Designing a minibinder for an HxlR-family transcriptional regulator

The target is an HxlR-family transcriptional regulator from Cyanobacteriota.

Target sequence: MQLSQSRNLPKKIPASQPTVAHIVEHTLGCKWMLEVLRLIRQGINRPGAMTRATEGLTTKVLNERLVDLVNFGIVEKVAYPEIPPRVEYKLTAFGSRFVEILDMIDDLEEYCQSRL

Starting binder: GDDDEDEAEIRKFLSKLFSKLFALELASSGDSDYSKSAFIRLFANKSTARALIKAIKGNSDGSAKFKRVILRLLLNLLEKFLDARRQRRARRQ

Structure prediction before any mutation:
């Protein structure tokens, strides 16, 4: 056992946090990800309610998407101190900015289809 | 006419989108607003960005696919600019 060490020796530097580009590619490349985001934006933000509202979305897939969204910082998991406990997923400030960008791209697509 | 109206609307869209993309990147890094203005000036050939968007529109109608292509192109430009800016800051030290 080391008796003292005034400096922290770095181990391996962990993998960098995901870039915005990586978050975009993963979010838009995974089935159900946009649907899960839409449900959360509509206030359908409890896991059981999400699966009930979306035919074909299994609990397993939903949990994988929610883990990814939390890890990206797009949503946060909020546990309420109730009996039984209630868990909800809500957009973060970063997540709200992210979905605004997605909405703008939707607007561009509509514009291009109607004019260009 | 029609091309002038479409160009003006696409230019407004791109200015807003780049501002929001910068804000998203700054939320993770904390960089200054000067970098945004310099990026717009250096790559503000919006006709080039508009031409790329028009070419992409002709190739795809998928909603998620369309978004991925558009955002990949725009984010690549931003990342290259920010990398160059970081290199200049490192040399000044």
């Amino acid at each position: 056992m080391q008796l003292s060490q005034s400096r922290n020796l770095p181990k391996k530097i962990p993998a960098s946090q995901p870039t915005v580009a990586h978050i975009v590619e993963h979010t838009l490349g995974c089935k159900w990800m946009l649907e899960v985001l839409r449900l959360i934006r509509q206030g359908i933000n409890r896991p059981g309610a999400m699966t009930r509202a979306t035919e074909g979305l299994t609990t397993k897939v939903l949990n994988e998407r929610l883990v990814d969204l939390v890890n990206f910082g797009i949503v946060e998991k909020v546990a309420y101190p109730e009996i039984p406990p209630r868990v909800e997923y809500k957009l973060t400030a970063f997540g709200s900015r992210f979905v605004e960008i997605l909405d703008m791209i939707d607007d561009l697509e509509e514009y291009c289809q109607s004019r260009l | 006419g029609d091309d002038d109206e479409d160009e003006a609307e696409i230019r407004k869209f791109l200015s807003k989108l780049f501002s929001k993309l910068f804000a998203l990147e700054l939320a993770s890094s904390g960089d200054s607003d000067y970098s945004k203005s310099a990026f717009i000036r250096l790559f503000a050939n919006k006709s080039t960005a508009r031409a790329l968007i028009k070419a992409i529109k002709g190739n795809s109608d998928g909603s998620a696919k369309f978004k991925r292509v558009i955002l990949r192109l725009l984010l690549n430009l931003l990342e290259k600019f920010l990398d160059a800016r970081r290199q200049r800051r490192a040399r000044r030290q």

Every structure and binding outcome described here is a computational prediction, not a measurement.

Step 1. Is E9R/S63D/L71F tolerated in the binder without loss of predicted affinity? Result: No, affinity is predicted to fall. In the binder's helix 4, L71 rests against the target's V24, I101 and I105, and phenylalanine extends that reach to L28 and L102. R9 keeps the contact with target Y111, while D63 puts a negative charge near target E109. Crowding by the ring or charge repulsion could be responsible, but neither is tested alone. The starting binder remains the working design.

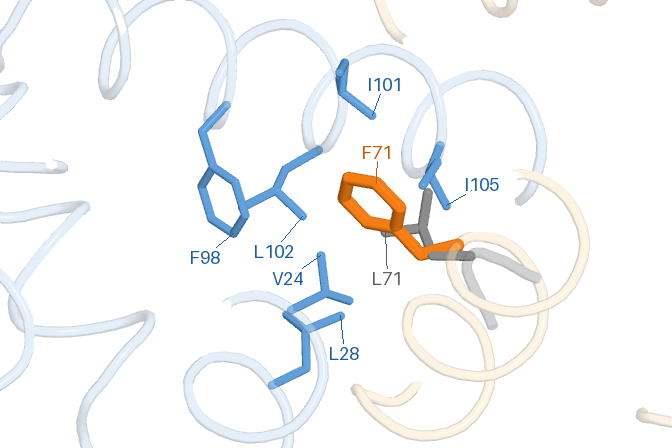
L71F beside target V24, L28, F98, I101, L102 and I105, with the old side chain gray, the new one orange and target residues blue. Each close-up shows one of several predicted models, with close polar atoms joined by dashes; the discussion ignores those that don't recur across predictions.

Step 2. Would the D6I variant be predicted to bind the target more weakly than the working design, or more strongly? Result: Probably neither; the predictions are roughly equal. D6, in helix 1, hydrogen-bonds to target Y111 and forms a salt bridge with R115. Isoleucine gives up both and leans on target R115 and L116, while binder I10 gains contact with target C112. Nonpolar contact may offset the lost polar bonds. The replacement is not kept.

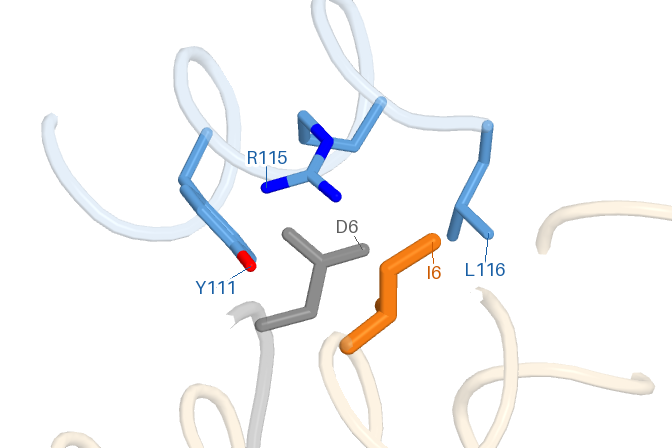
D6I with target Y111, R115 and L116.

Step 3. Would you expect A23V/R72K to destabilise the complex? Result: No, its stability likely stays the same. Binder R72 forms a salt bridge with target E25, which lysine only grazes despite keeping the positive charge. Binder V23 just reaches target R97, where alanine had no steady contact. That salt bridge seems dispensable in this combination, and the working design is unchanged.

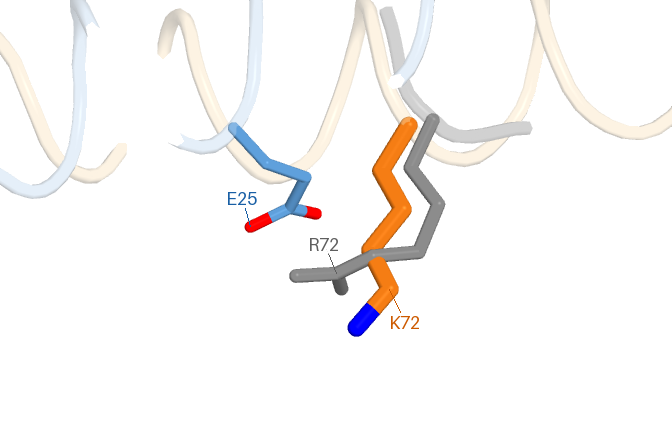
R72K next to target E25.

Step 4. Does L24N/E25L give better predicted affinity than the working design has? Result: No, far poorer. Binder L24 sits in a largely hydrophobic patch formed by the target's V20, F94, R97, F98 and I101, and binder E25 touches V20. The variant cannot be placed reliably on the target, so its contacts are unknown. A polar amide in that oily patch is a plausible cause, though E25L may contribute. Both are dropped.

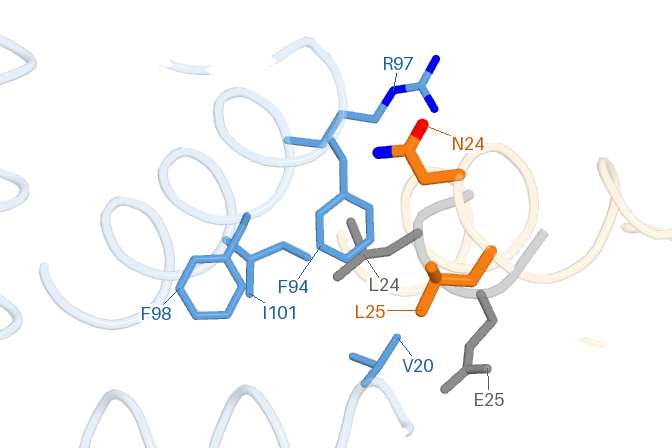
L24N/E25L laid onto the earlier design's pose, with target V20, F94, R97, F98 and I101.

Step 5. Is L17I/E25V expected to increase the binder's affinity? Result: Yes, a large increase is expected. In helix 1, L17 touches target I101 and M104, whereas isoleucine meets M104, I105 and L108. V25 keeps the contact with target V20, now pairing nonpolar with nonpolar. Binder I10 also gains target L108 and C112, and binder F13 trades target M104 for D107. Helix 1 appears to seat better along the target's hydrophobic face, though the credit cannot be divided between the replacements. This becomes the working design.

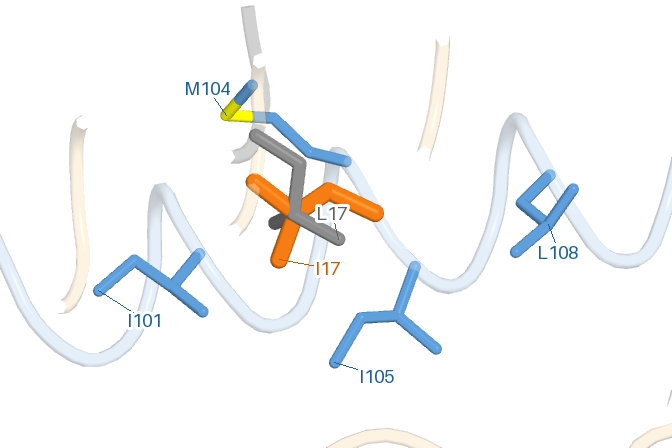
L17I among target I101, M104, I105 and L108.

Step 6. Is K67S tolerated without loss of predicted affinity? Result: No, the predicted loss is large. Binder K67, in helix 4, lays its hydrocarbon stem across target L28, L102 and I105 and ends in a salt bridge with D106. Serine merely brushes L28, and binder F66 and I70 lose their hold on target I105. Lysine apparently serves as both hydrophobic filler and charge partner, and serine is too short for either job. K67 stays.

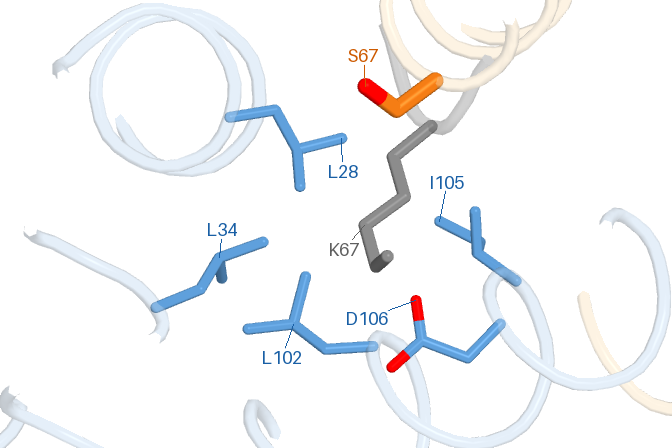
K67S with target L28, L34, L102, I105 and D106.

Step 7. Would the K16Y/S63Y/R72Y variant be predicted to bind more weakly than the working design, or more strongly? Result: Much more weakly, according to the prediction. Binder K16 and S63 only skim target M104 and E109, respectively, while R72 forms a salt bridge with target E25. No trustworthy binding arrangement emerges with the tyrosines. Their bulky rings may not fit at these margins, but no single one can be blamed. None is kept.

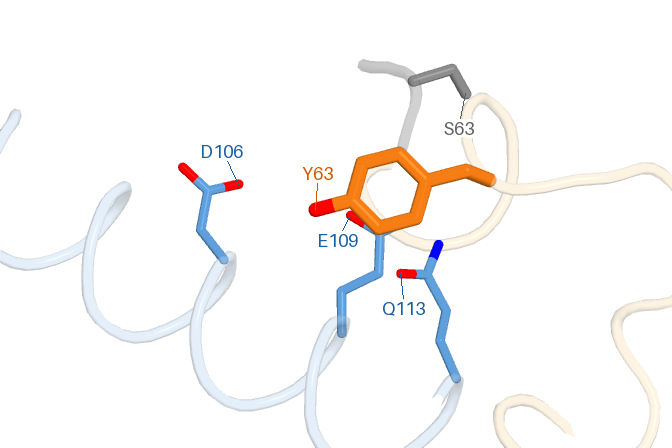
S63Y laid onto the earlier design's pose, near target D106, E109 and Q113.

Step 8. Would you expect L71Y to destabilise the complex? Result: Yes, the complex is likely destabilised. Binder L71 touches target V24 and I105. Tyrosine leaves V24 and reaches L28 and L102, the very residues that binder K67 now loses. The ring seems to displace a useful neighbour, and it brings a hydroxyl into nonpolar surroundings. Together with step 1, this suggests that aromatics are too bulky here. Leucine is retained.

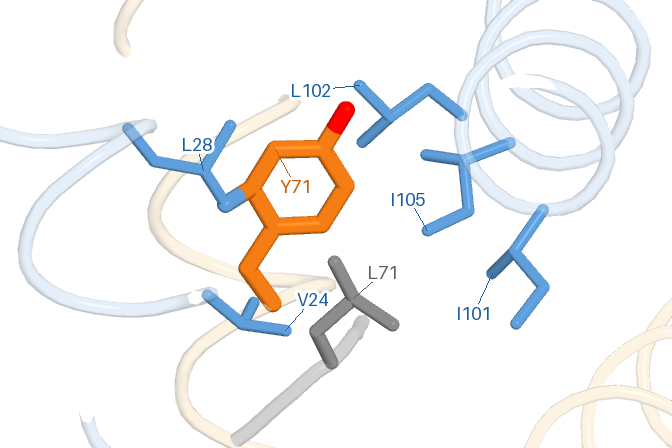
L71Y with target V24, L28, I101, L102 and I105.

Step 9. Does L24V/L75M/R86T give better predicted affinity than the working design has? Result: No, about equal. The shorter binder V24 holds target F94 and R97 but no longer reaches F98 or I101. Binder M75 keeps target A21 and loses the target's V24, and position 86 has no lasting contact either way. Both interface positions remain hydrophobic, which may be why the reduced contact is tolerated. The working design stands.

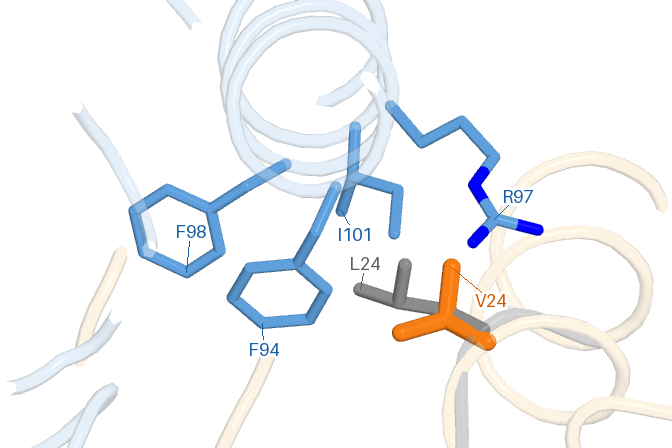
L24V with target F94, R97, F98 and I101.

Step 10. Is D61G expected to increase affinity? Result: Yes, an increase is expected. D61 lies in the binder loop before helix 4. Its backbone hydrogen-bonds to target E109, but its side chain holds a negative charge close to that same glutamate. Glycine keeps the bond and removes the charge, so relief of repulsion is the likely explanation. D61G joins the working design.

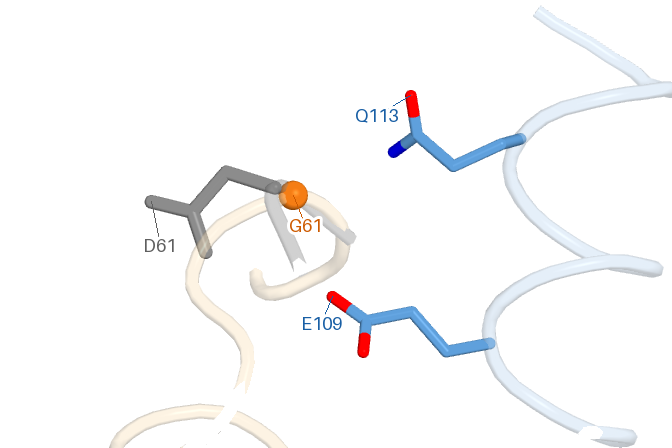
D61G near target E109 and Q113.

Step 11. Is E5Q/F13Y/L75M tolerated without loss of predicted affinity? Result: No, affinity is predicted to drop. Neutral Q5 loses the salt bridge that binder E5 makes with target R115. Y13 touches target D107, L108 and Y111, just as F13 does, and M75 again loses target V24. Since L75M was part of a neutral combination in step 9, suspicion falls more on the lost charge or the added hydroxyl, without proof. All three are set aside.

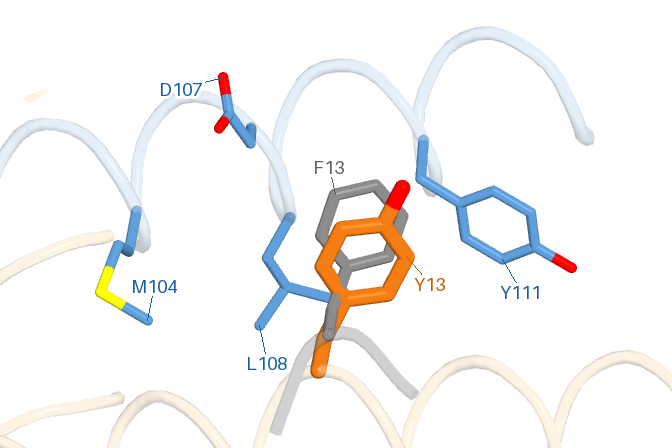
F13Y with target M104, D107, L108 and Y111.

Step 12. Would the L26S variant be expected to bind more weakly than the working design, or more strongly? Result: More weakly, as modelled. Neither side chain at this helix 1 position makes lasting contact with the target. Binder R72 loses some contact with target E25, but the interface offers little further explanation. Serine favors helices less than leucine does and may weaken the binder's own fold. L26 stays.

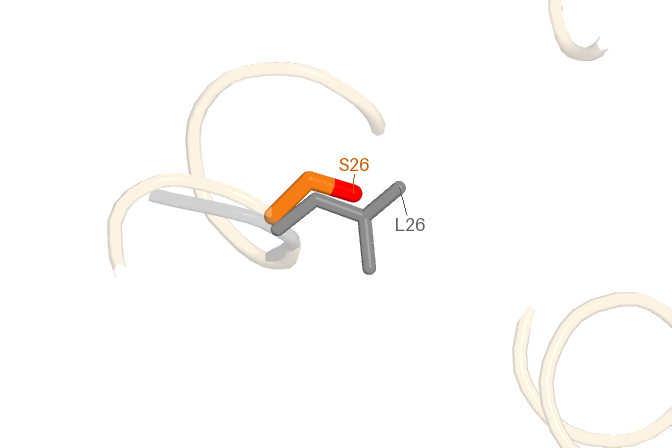
L26S, with no target residue close enough to be drawn.

Step 13. Would you expect A23D to destabilise the complex? Result: Yes, destabilisation is likely. Binder A23 lightly touches target R97, yet aspartate forms no salt bridge with it, nor any steady target contact. Elsewhere, binder I10 loses target C112 and binder S63 gains a hydrogen bond to target E109. These shifts do not clearly explain the result; aspartate's poor fit within a helix might. Alanine is kept.

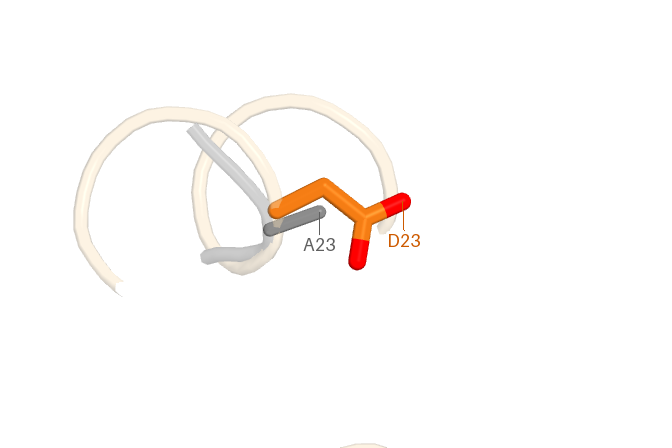
A23D, with no target residue near enough to be shown.

Step 14. Does S60A/F66L give better predicted affinity than the working design has? Result: No, poorer. Alanine loses the hydrogen bonds between the binder's loop residue S60 and target Q113. In helix 4, F66 covers target I105, L108 and E109, but leucine retains only E109, and binder I70 also loses L108. Thinner hydrophobic coverage is a plausible cause, although this pair alone cannot separate it from the lost bonds. The variant is discarded.

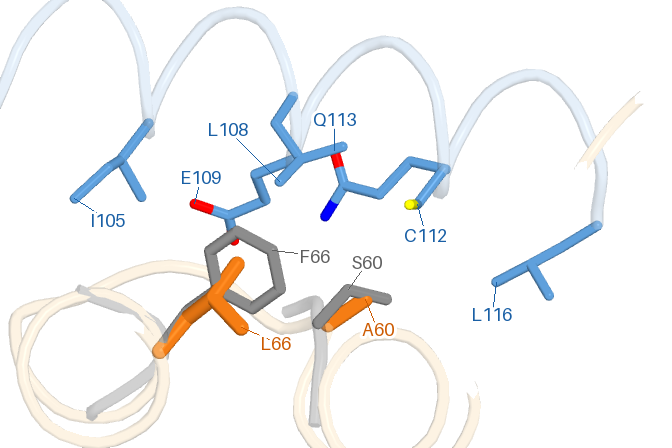
S60A/F66L with target I105, L108, E109, C112, Q113 and L116.

Step 15. Is D6T expected to increase affinity? Result: No, a decrease is expected. Threonine still touches target R115, but loses the aspartate's salt bridge to it and the hydrogen bond to Y111. Binder E5 loses its bridge to R115 as well. Isoleucine gave up the same position 6 bonds at no apparent cost in step 2, so perhaps threonine offers too little nonpolar surface in exchange. D6 stays.

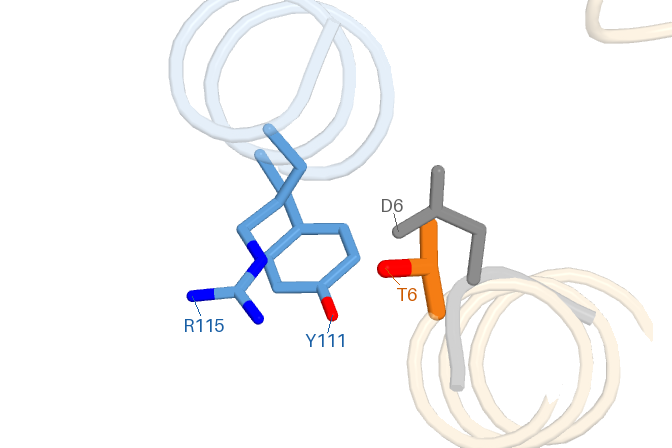
D6T beside target Y111 and R115.

Step 16. Is S60A/G62D/L78I tolerated without loss of predicted affinity? Result: Yes, and predicted affinity even improves. In the binder loop, A60 again gives up the bonds to target Q113, and D62 loses glycine's backbone bond to target E109. I78, like L78, makes no steady target contact. Meanwhile, binder S63 gains a hydrogen bond to target D106, and binder I17 settles against target L108. The loop may be repositioned favorably, but the contacts do not pin down the gain. All three enter the working design, and the acceptance of S60A points toward F66L as the problem in step 14.

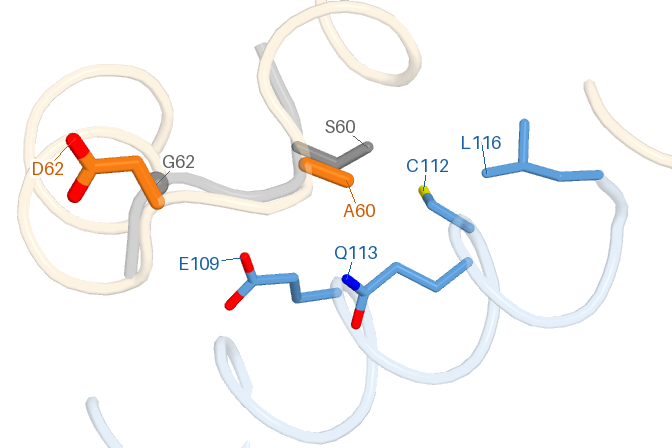
S60A/G62D with target E109, C112, Q113 and L116.

Step 17. Would the D6I/S28H variant be predicted to bind more weakly than the working design, or more strongly? Result: Probably neither; the two are predicted to be about level. In helix 1, S28 hardly reaches target V20, whereas histidine touches Q17, V20 and F94 and adds hydrogen bonds involving Q17 and the P18 backbone. However, binder I6 gives up the polar bonds to target Y111 and R115, and binder E5 loses its salt bridge. Gains and losses may cancel, and neither replacement is kept.

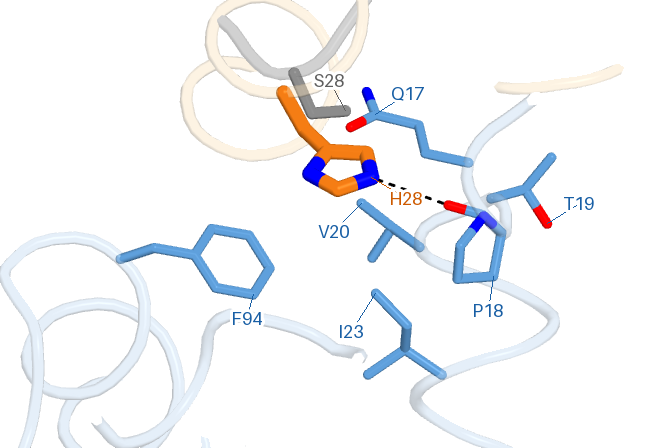
S28H with target Q17, P18, T19, V20, I23 and F94.

The best design overall comes from step 16. It carries L17I/E25V/S60A/D61G/G62D/L78I and is predicted to bind far better than the starting binder, with a confidently modelled interface.

Final binder: GDDDEDEAEIRKFLSKIFSKLFALVLASSGDSDYSKSAFIRLFANKSTARALIKAIKGNAGDSAKFKRVILRLLLNLIEKFLDARRQRRARRQ

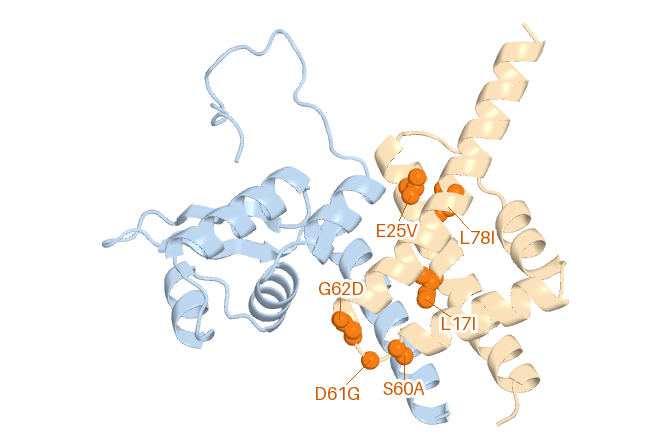
The final complex, with the target pale blue, the binder pale orange and side chains that differ from the start as orange spheres.

What does this target want from a binder? The predictions favor hydrophobic coverage of its I101, M104, I105 and L108, supplied by I10, F13, I17 and L21 in binder helix 1 and by F66, I70 and L71 in helix 4. They favor a large ring at binder position 66 but leucine at 71. Binder positions 24, 25 and 75 suit aliphatic side chains, facing the target's surface around V20, A21, V24 and F94.

Around that core, the predictions favor the long, positive binder K67 reaching target D106, and glycine at binder position 61 beside target E109. Binder E5 and D6 suit target R115, though isoleucine is tolerated at 6. The predictions disfavor serine at 67, aromatics at 71, acid at 61, threonine at 6 and probably a polar residue at 24. Serine at 26 and aspartate at 23 are also best avoided, even though those positions make little or no contact with the target.